# Nanobody mutations against a NifU family protein

The target was the SUF system NifU family Fe-S cluster assembly protein from the Patescibacteria group.

Target sequence: MNIYQEKILDHYHKPHNYGEITNPTHAHSANNPTCGDKINITAIVKDNVITDLKFTGEGCAISQASASIVTDEIIGKTITEVMKIDHEKIIELLGVNVGMGRIRCALLGIQTIQKALKQKQS

Starting nanobody: EVQLVESGGGLVQPGGSLRLSCAASGGTISDGGVGWFRQAPGKEREFVAAILIDLGVTAYADSVKGRFTISADNSKNTAYLQMNSLKPEDTAVYYCAKFLRGGRYDWGQGTLVTVSS

A model of the two together, with the target as the first chain:
């Protein structure tokens, strides 16, 4: 239950899909030197569909909340659908105006996910 | 751990105003969320207001919307709660909190606000 009635605060304080998947099919880790943020992605993809997705990370509120929000959006979608997610969709999902100095923080989650999905783990 | 010290509480008449301050030390508040909770005698602590400082995003409990305003001054590492149009039901100990991951908080010691004629 979102006691704050504010999506970003809730996702920052109590992130969804937080953790690490054991034996993932896809994984990637990235950082944003501008914010000092770090995001680690693990995922299970079956028949081109993301069936499970988790993240861990550190950093500013926007990067961590964005990753949480985006993981909720992505579970159940195909890799093809996820690769079409652009900057405008991320801003729409966040529901707030981010400045140019913070746009990289807001995009770290989706970019890390997209990189993870480009290559299956060996 | 960030240490939080509240100030600005006191006795005020209904309809009056107070401004609470939450000064932080041993860490910054600008990298995350900070907010205010309150606890009236015999009741559970309840959420009042919060701000995600880098984004300027605020949230308020329905009971205080339009009357209370949360803000922050990063140069002073301090958050504020401007309380206007105070009512007797606003009487409580007000606690500042820094929001931590996993649903945890760093808490201040509290400052008493009494609204009485």
């Amino acid at each position: 239950m979102n006691i704050y009635q504010e999506k970003i605060l809730d996702h920052y304080h109590k992130p969804h899909n937080y953790g690490e998947i054991t034996n993932p099919t896809h994984a990637h880790s990235a950082n944003n030197p501008t914010c000092g943020d770090k995001i680690n992605i693990t995922a299970i993809v079956k028949d081109n569909v993301i069936t499970d997705l988790k993240f861990t990370g550190e950093g500013c509120a926007i990067s961590q909340a964005s990753a949480s929000i985006v993981t909720d959006e992505i579970i159940g979608k195909t890799i093809t659908e996820v690769m079409k997610i652009d900057h405008e969709k991320i801003i729409e999902l966040l529901g707030v105006n981010v400045g140019m100095g913070r746009i990289r923080c807001a995009l770290l989650g989706i970019q890390t996910i997209q990189k993870a999905l480009k290559q299956k783990q060996s | 751990e960030v240490q939080l010290v509240e100030s600005g509480g006191g006795l005020v008449q209904p309809g009056g105003s107070l401004r609470l301050s939450c000064a932080a030390s041993g860490g910054t508040i600008s990298d995350g969320g900070v907010g205010w909770f309150r606890q009236a005698p015999g009741k559970e602590r309840e959420f009042v207001a919060a701000i995600l400082i880098d984004l300027g995003v605020t949230a308020y409990a329905d009971s205080v919307k339009g009357r209370f305003t949360i803000s922050a001054d990063n140069s002073k590492n301090t958050a504020y709660l401007q309380m206007n149009s105070l009512k007797p039901e606003d009487t409580a100990v007000y606690y500042c909190a820094k929001f931590l991951r996993g649903g945890r908080y760093d808490w201040g010691q509290g400052t008493l606000v009494t609204v009485s004629s």

All structures and changes in binding described here were computed, and none was checked by measurement.

## CDR1 and the target around Y12 and A61

The first step changed D to W at position 31 of the binder (numbered sequentially along each chain), where the aspartate only grazed target Y12, C60 and A61. The mutation was predicted to be a wash, so the starting design remained the incumbent. The tryptophan lay against target R102, but that contact apparently added little.

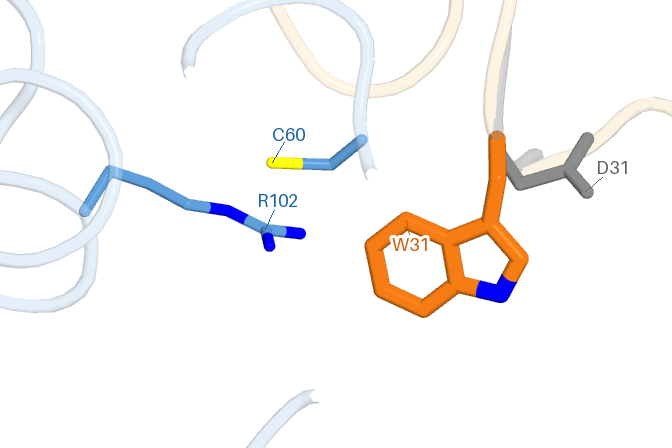
D to W at position 31, with the old side chain in gray, the new one in orange, and target C60 and R102 in blue. Here and below, any dashes link polar atoms that lie close in one sampled model; only those that persist from model to model count as bonds in the text.

Next came G to V at position 33, where the glycine had only a faint contact with target Y12. Placed in the incumbent, it shifted predicted binding very favorably and was kept. The valine packed against target L9 and Y12, probably filling hydrophobic space that glycine had left empty. Elsewhere, binder D31 gained a backbone-to-backbone hydrogen bond with target A61, while binder F47 and R101 reached target M1 and P15, respectively. One small side chain may thus have helped the whole interface settle.

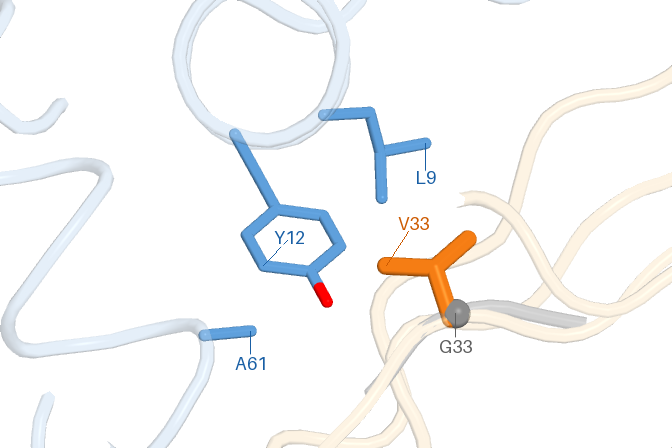
G to V at position 33, with target L9, Y12 and A61.

## CDR2, CDR3 and the target around I62 and H13

The following step combined D to V at position 54 with G to L at position 102. Binder D54 touched target I62 and formed a salt bridge with target R102, while binder G102 shared a backbone hydrogen bond with target H13. Per the model, the pair probably enhanced recognition of the target, and both mutations joined the incumbent.

The valine gave up the salt bridge but still touched both neighbors. The leucine kept the backbone bond and added packing against target P15 and Y18. Binder R101 traded target P15 for Y12 and Q64, and binder L52 lost target L9 and A61. Covering a proline and an aromatic ring with leucine was a plausible source of the gain, though neither mutation was tried alone.

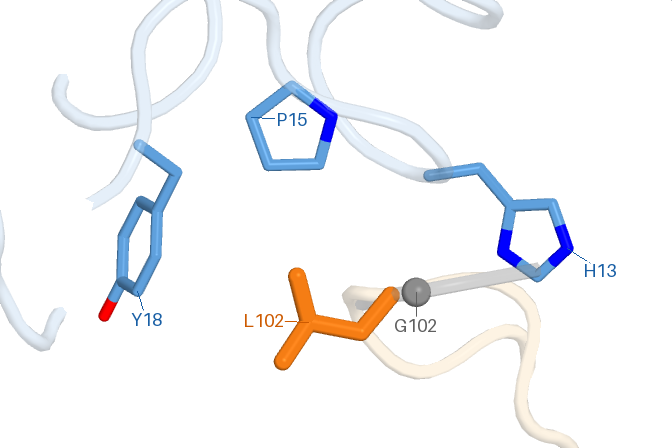
G to L at position 102, with target H13, P15 and Y18.

R to Y at position 101 replaced an arginine that packed against target Y12 and Q64 and hydrogen bonded to target Y18, Q64 and the G57 backbone. The prediction was a large setback, and the arginine stayed. The tyrosine touched target Y12, P15, Y18 and Q64, retaining a hydrogen bond only to Q64. Those contacts did not account for so large a drop; perhaps the rigid ring fitted awkwardly.

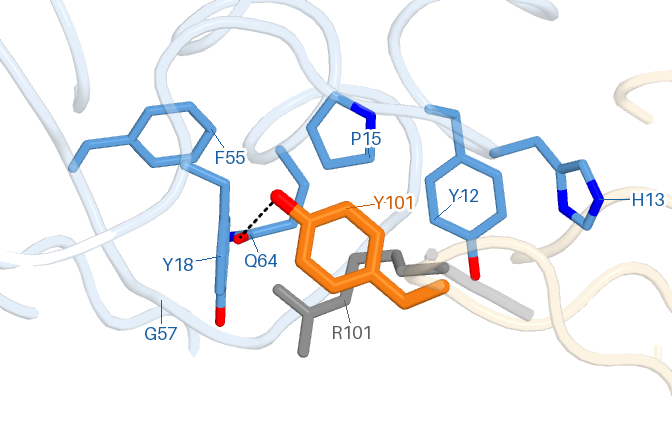
R to Y at position 101, with target residues including Y12, P15, Y18, G57 and Q64.

Another step paired L to R at position 100 with L to R at position 102. Both leucines bonded to target H13 through their backbones, and binder L102 also covered target P15 and Y18. In the incumbent, the pair moved computed binding in an unfavorable direction and was dropped. The backbone bonds survived, but position 102 lost its packing. That suggested a preference for a nonpolar side chain there, although position 100 or the added charge could have contributed.

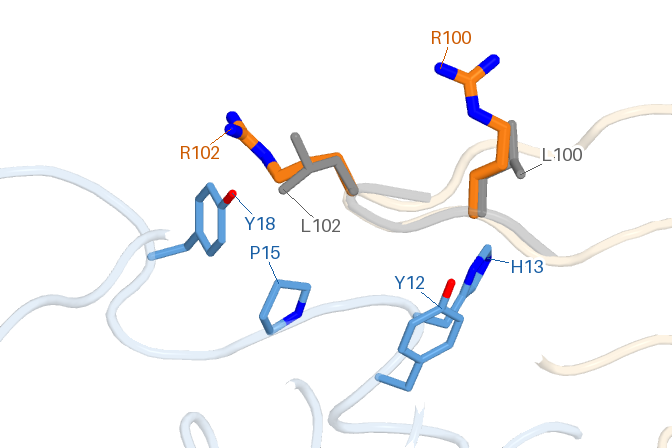
L to R at positions 100 and 102, with target Y12, H13, P15 and Y18.

L to N at position 52 was then combined with L to R at position 102. Binder L52 rested on target I8, and binder L102 contacted target H13, P15 and Y18. The model indicated severely impaired recognition, and the incumbent stood. The variant could not be placed reliably on the target, so there were no new contacts to interpret. Making two hydrophobic contacts polar at once may have cost too much packing.

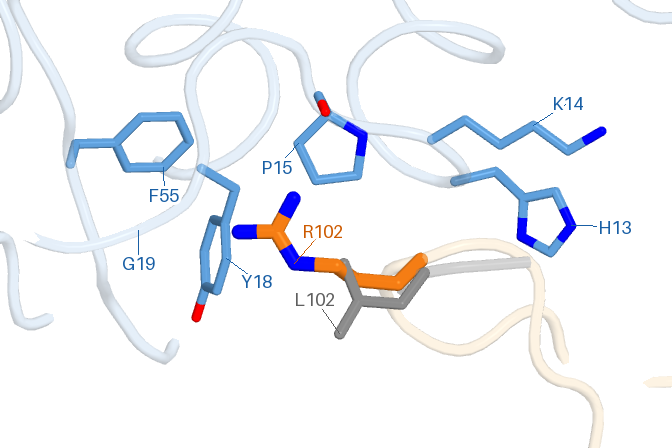
L to R at position 102, with the variant laid onto the earlier design's pose near target H13, P15 and Y18.

## The target surfaces around I8 and Y18

L to K at position 55 altered a CDR2 residue that lay against target I62 and V98. It was likely a major setback for predicted binding and was discarded. No dependable binding geometry emerged. Since the leucine's partners were both aliphatic, a reasonable inference was that they offered nothing to compensate for burying a charge.

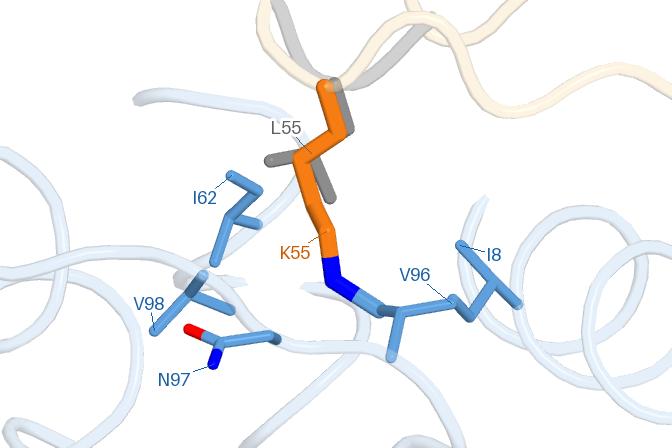
L to K at position 55, with target I8, I62, V96, N97 and V98.

L to I at position 52 reshaped the side chain touching target I8. Introduced into the incumbent, it left predicted binding about where it was, and the leucine was retained. The isoleucine reached both target I8 and L9, while binder R101 stopped packing against target Q64. The two similarly sized hydrophobic residues seemed to serve about equally well.

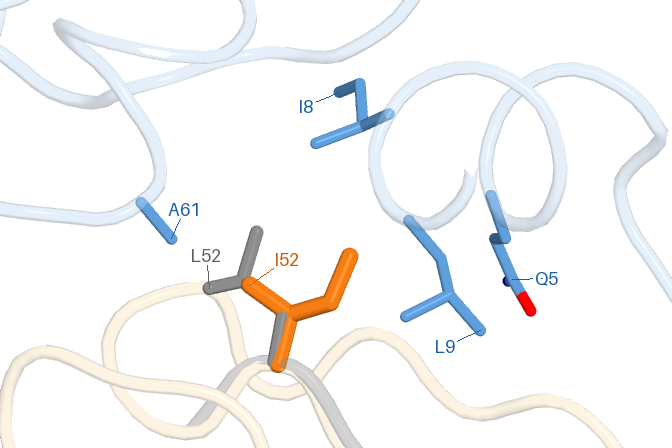
L to I at position 52, with target Q5, I8, L9 and A61.

The next step joined L to F at position 52 with G to A at position 103. The leucine touched target I8, and the glycine made a backbone-to-backbone hydrogen bond with target H13. According to the model, the pair probably impaired recognition, and neither was kept.

The phenylalanine contacted target I8, L9, A61 and I62. The alanine kept the backbone bond and touched target K14, while binder V57 lost target V96. More contacts did not mean a better design here. The ring may have crowded CDR2, or CDR3 may have needed glycine's backbone freedom, but this step could not separate the two.

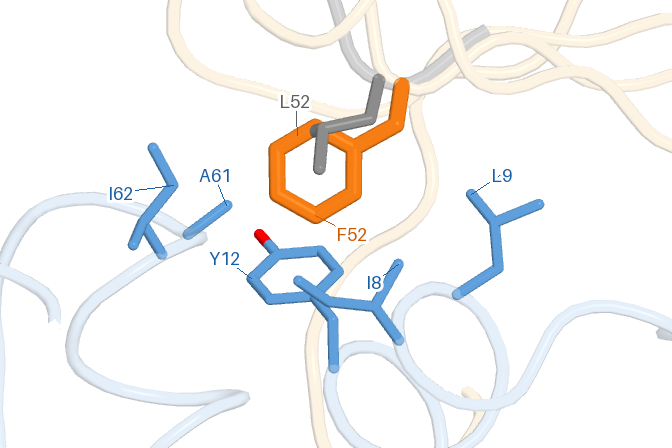
L to F at position 52, with target I8, L9, Y12, A61 and I62.

R to I at position 101 exchanged the arginine that touched target Y12 and Q64 and hydrogen bonded to target Y18, G57 and Q64. The computed result was roughly a wash, leaving the incumbent in place. The isoleucine packed against target Y12, P15 and Y18, and binder V57 again lost target V96. Nonpolar packing apparently could stand in for the arginine's hydrogen bonds.

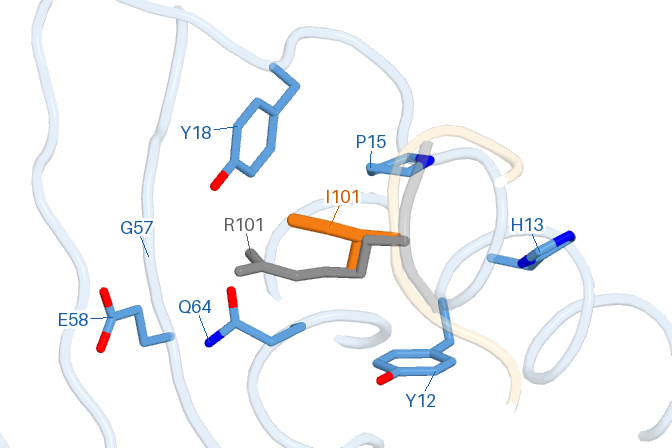
R to I at position 101, with target residues including Y12, P15, Y18 and Q64.

V to W at position 57 enlarged a CDR2 residue seated against target E6, L9 and V96. In the incumbent, it shifted modelled binding very unfavorably and was rejected. The tryptophan touched target Q5, I8 and V96, and the nanobody moved on the target. Binder F47, L52 and V54 lost their respective contacts with target I3, I8 and I62. The indole was probably too large to fit without displacing its neighbors.

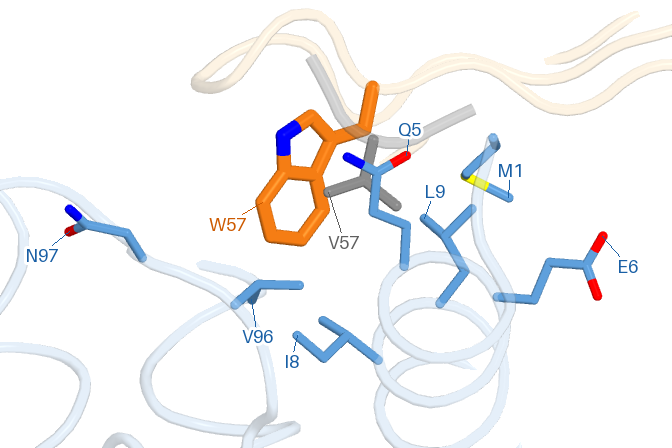
V to W at position 57, with target residues including Q5, E6, I8, L9 and V96.

R to M at position 101 returned to the arginine, with its packing against target Y12 and Q64 and its bonds to target Y18, G57 and Q64. Per the model, this mutation probably enhanced recognition, and the variant became the incumbent.

The methionine packed against target Y12, P15, Y18 and Q64. Its flexible, unbranched chain may have followed this surface closely, reaching the Q64 that isoleucine missed while avoiding the cost of partly burying arginine's charge. Tyrosine had touched the same residues, so shape probably mattered more than which partners were reached.

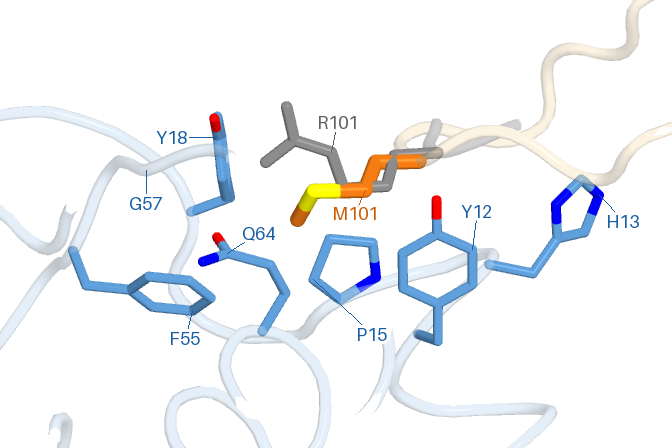
R to M at position 101, with target residues including Y12, P15, Y18 and Q64.

L to K at position 55 was tried again in the new incumbent, where the leucine still met target I62 and V98. It was once more predicted to be a large setback and was not kept. The model again found no trustworthy placement, consistent with this patch tolerating lysine poorly in either background.

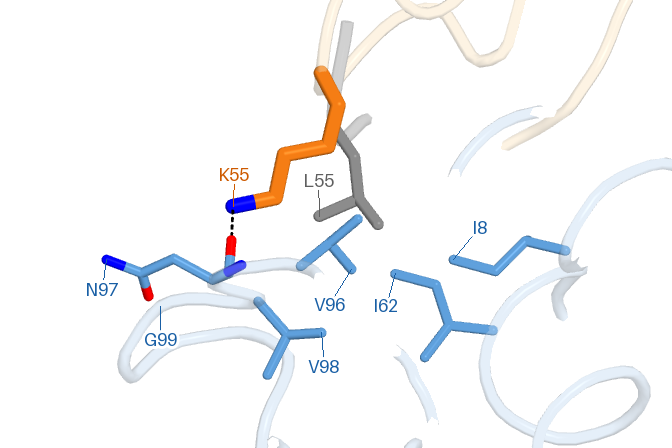
L to K at position 55, with target I8, I62 and V96 through G99.

## CDR1 and the target loop at C60

D to W at position 31 was next paired with A to Y at position 59. Binder D31 now touched target C60 and bonded to the target A61 backbone, while binder A59 merely brushed target I3, E6 and L9. Together the mutations left expected binding essentially unchanged, and neither was adopted.

The tryptophan kept the aspartate's contacts and added target R102, and the tyrosine packed against target E6 and L9. However, binder L52 lost target I8 and binder V57 lost target L9, so gains and losses may have cancelled.

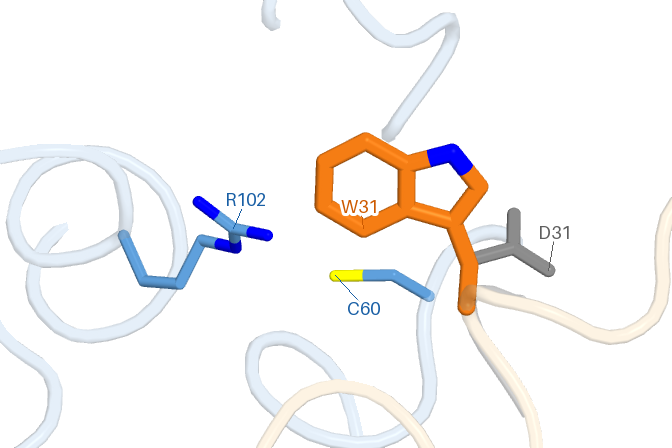
D to W at position 31, with target C60 and R102.

D to I at position 31 removed the charge from the residue contacting target C60 and A61. The model suggested that recognition stayed about the same, and the aspartate remained. The isoleucine preserved both contacts, and binder K65 gained a hydrogen bond to target Q5. Position 31 seemed to work mainly through its backbone.

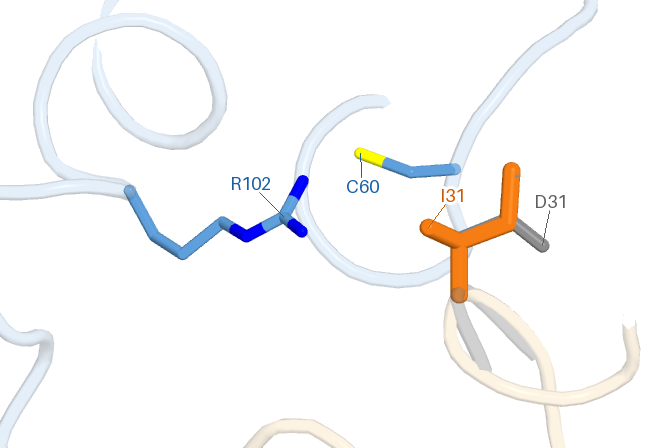
D to I at position 31, with target C60 and R102.

D to R at position 31 reversed the charge beside target C60 and A61. This was likely another wash in predicted binding, and the incumbent was unchanged. The arginine kept the existing contacts, touched target C35, hydrogen bonded to its backbone and formed a salt bridge with target D37. Competition from water may have left those polar additions with little net value.

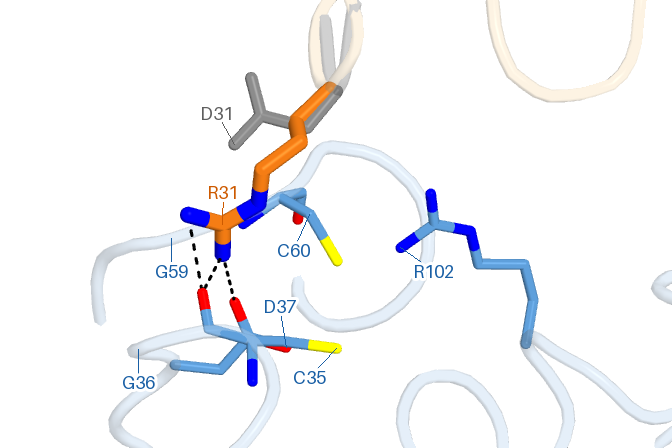
D to R at position 31, with target residues including C35, D37 and C60.

## The interface as a whole

The best design carried G to V at position 33, D to V at position 54, R to M at position 101 and G to L at position 102. Its predicted binding was far better than that of the starting nanobody, and its interface was modelled with confidence.

Final sequence: EVQLVESGGGLVQPGGSLRLSCAASGGTISDGVVGWFRQAPGKEREFVAAILIVLGVTAYADSVKGRFTISADNSKNTAYLQMNSLKPEDTAVYYCAKFLMLGRYDWGQGTLVTVSS

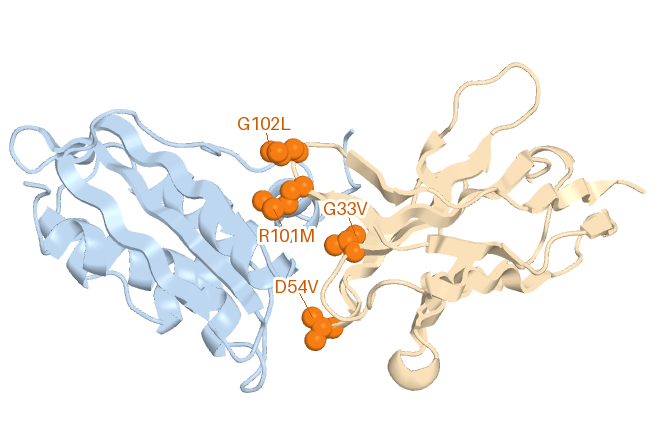
The whole final complex, with the target in pale blue, the binder in pale orange and the side chains that differ from the start as orange spheres.

The predictions favored moderately sized hydrophobic side chains arranged around backbone hydrogen bonds. Those bonds ran from binder positions 100, 102 and 103 to target H13, from binder F99 to target Y12, and from binder position 31 to target A61. Binder F99 and Y105 also packed against target H13, and framework F47 met target M1.

For side chains, the model favored valine at binder position 33 against target L9 and Y12, and a flexible methionine at 101 beside a leucine at 102 over target P15 and Y18. In CDR2 it favored an aliphatic set: leucine or isoleucine at 52 against target I8, leucine at 55 against target I62 and V98, and a compact valine at 57 against target E6 and L9. Valine at 54 fitted this pattern, though its own contribution was never isolated.

The predictions argued most clearly against lysine at binder position 55, tryptophan at 57 and tyrosine at 101. Arginine at 100 or 102, asparagine or phenylalanine at 52, and alanine at 103 also fared poorly, but were seen only in pairs. Extra side-chain contacts from position 31 brought no clear predicted benefit.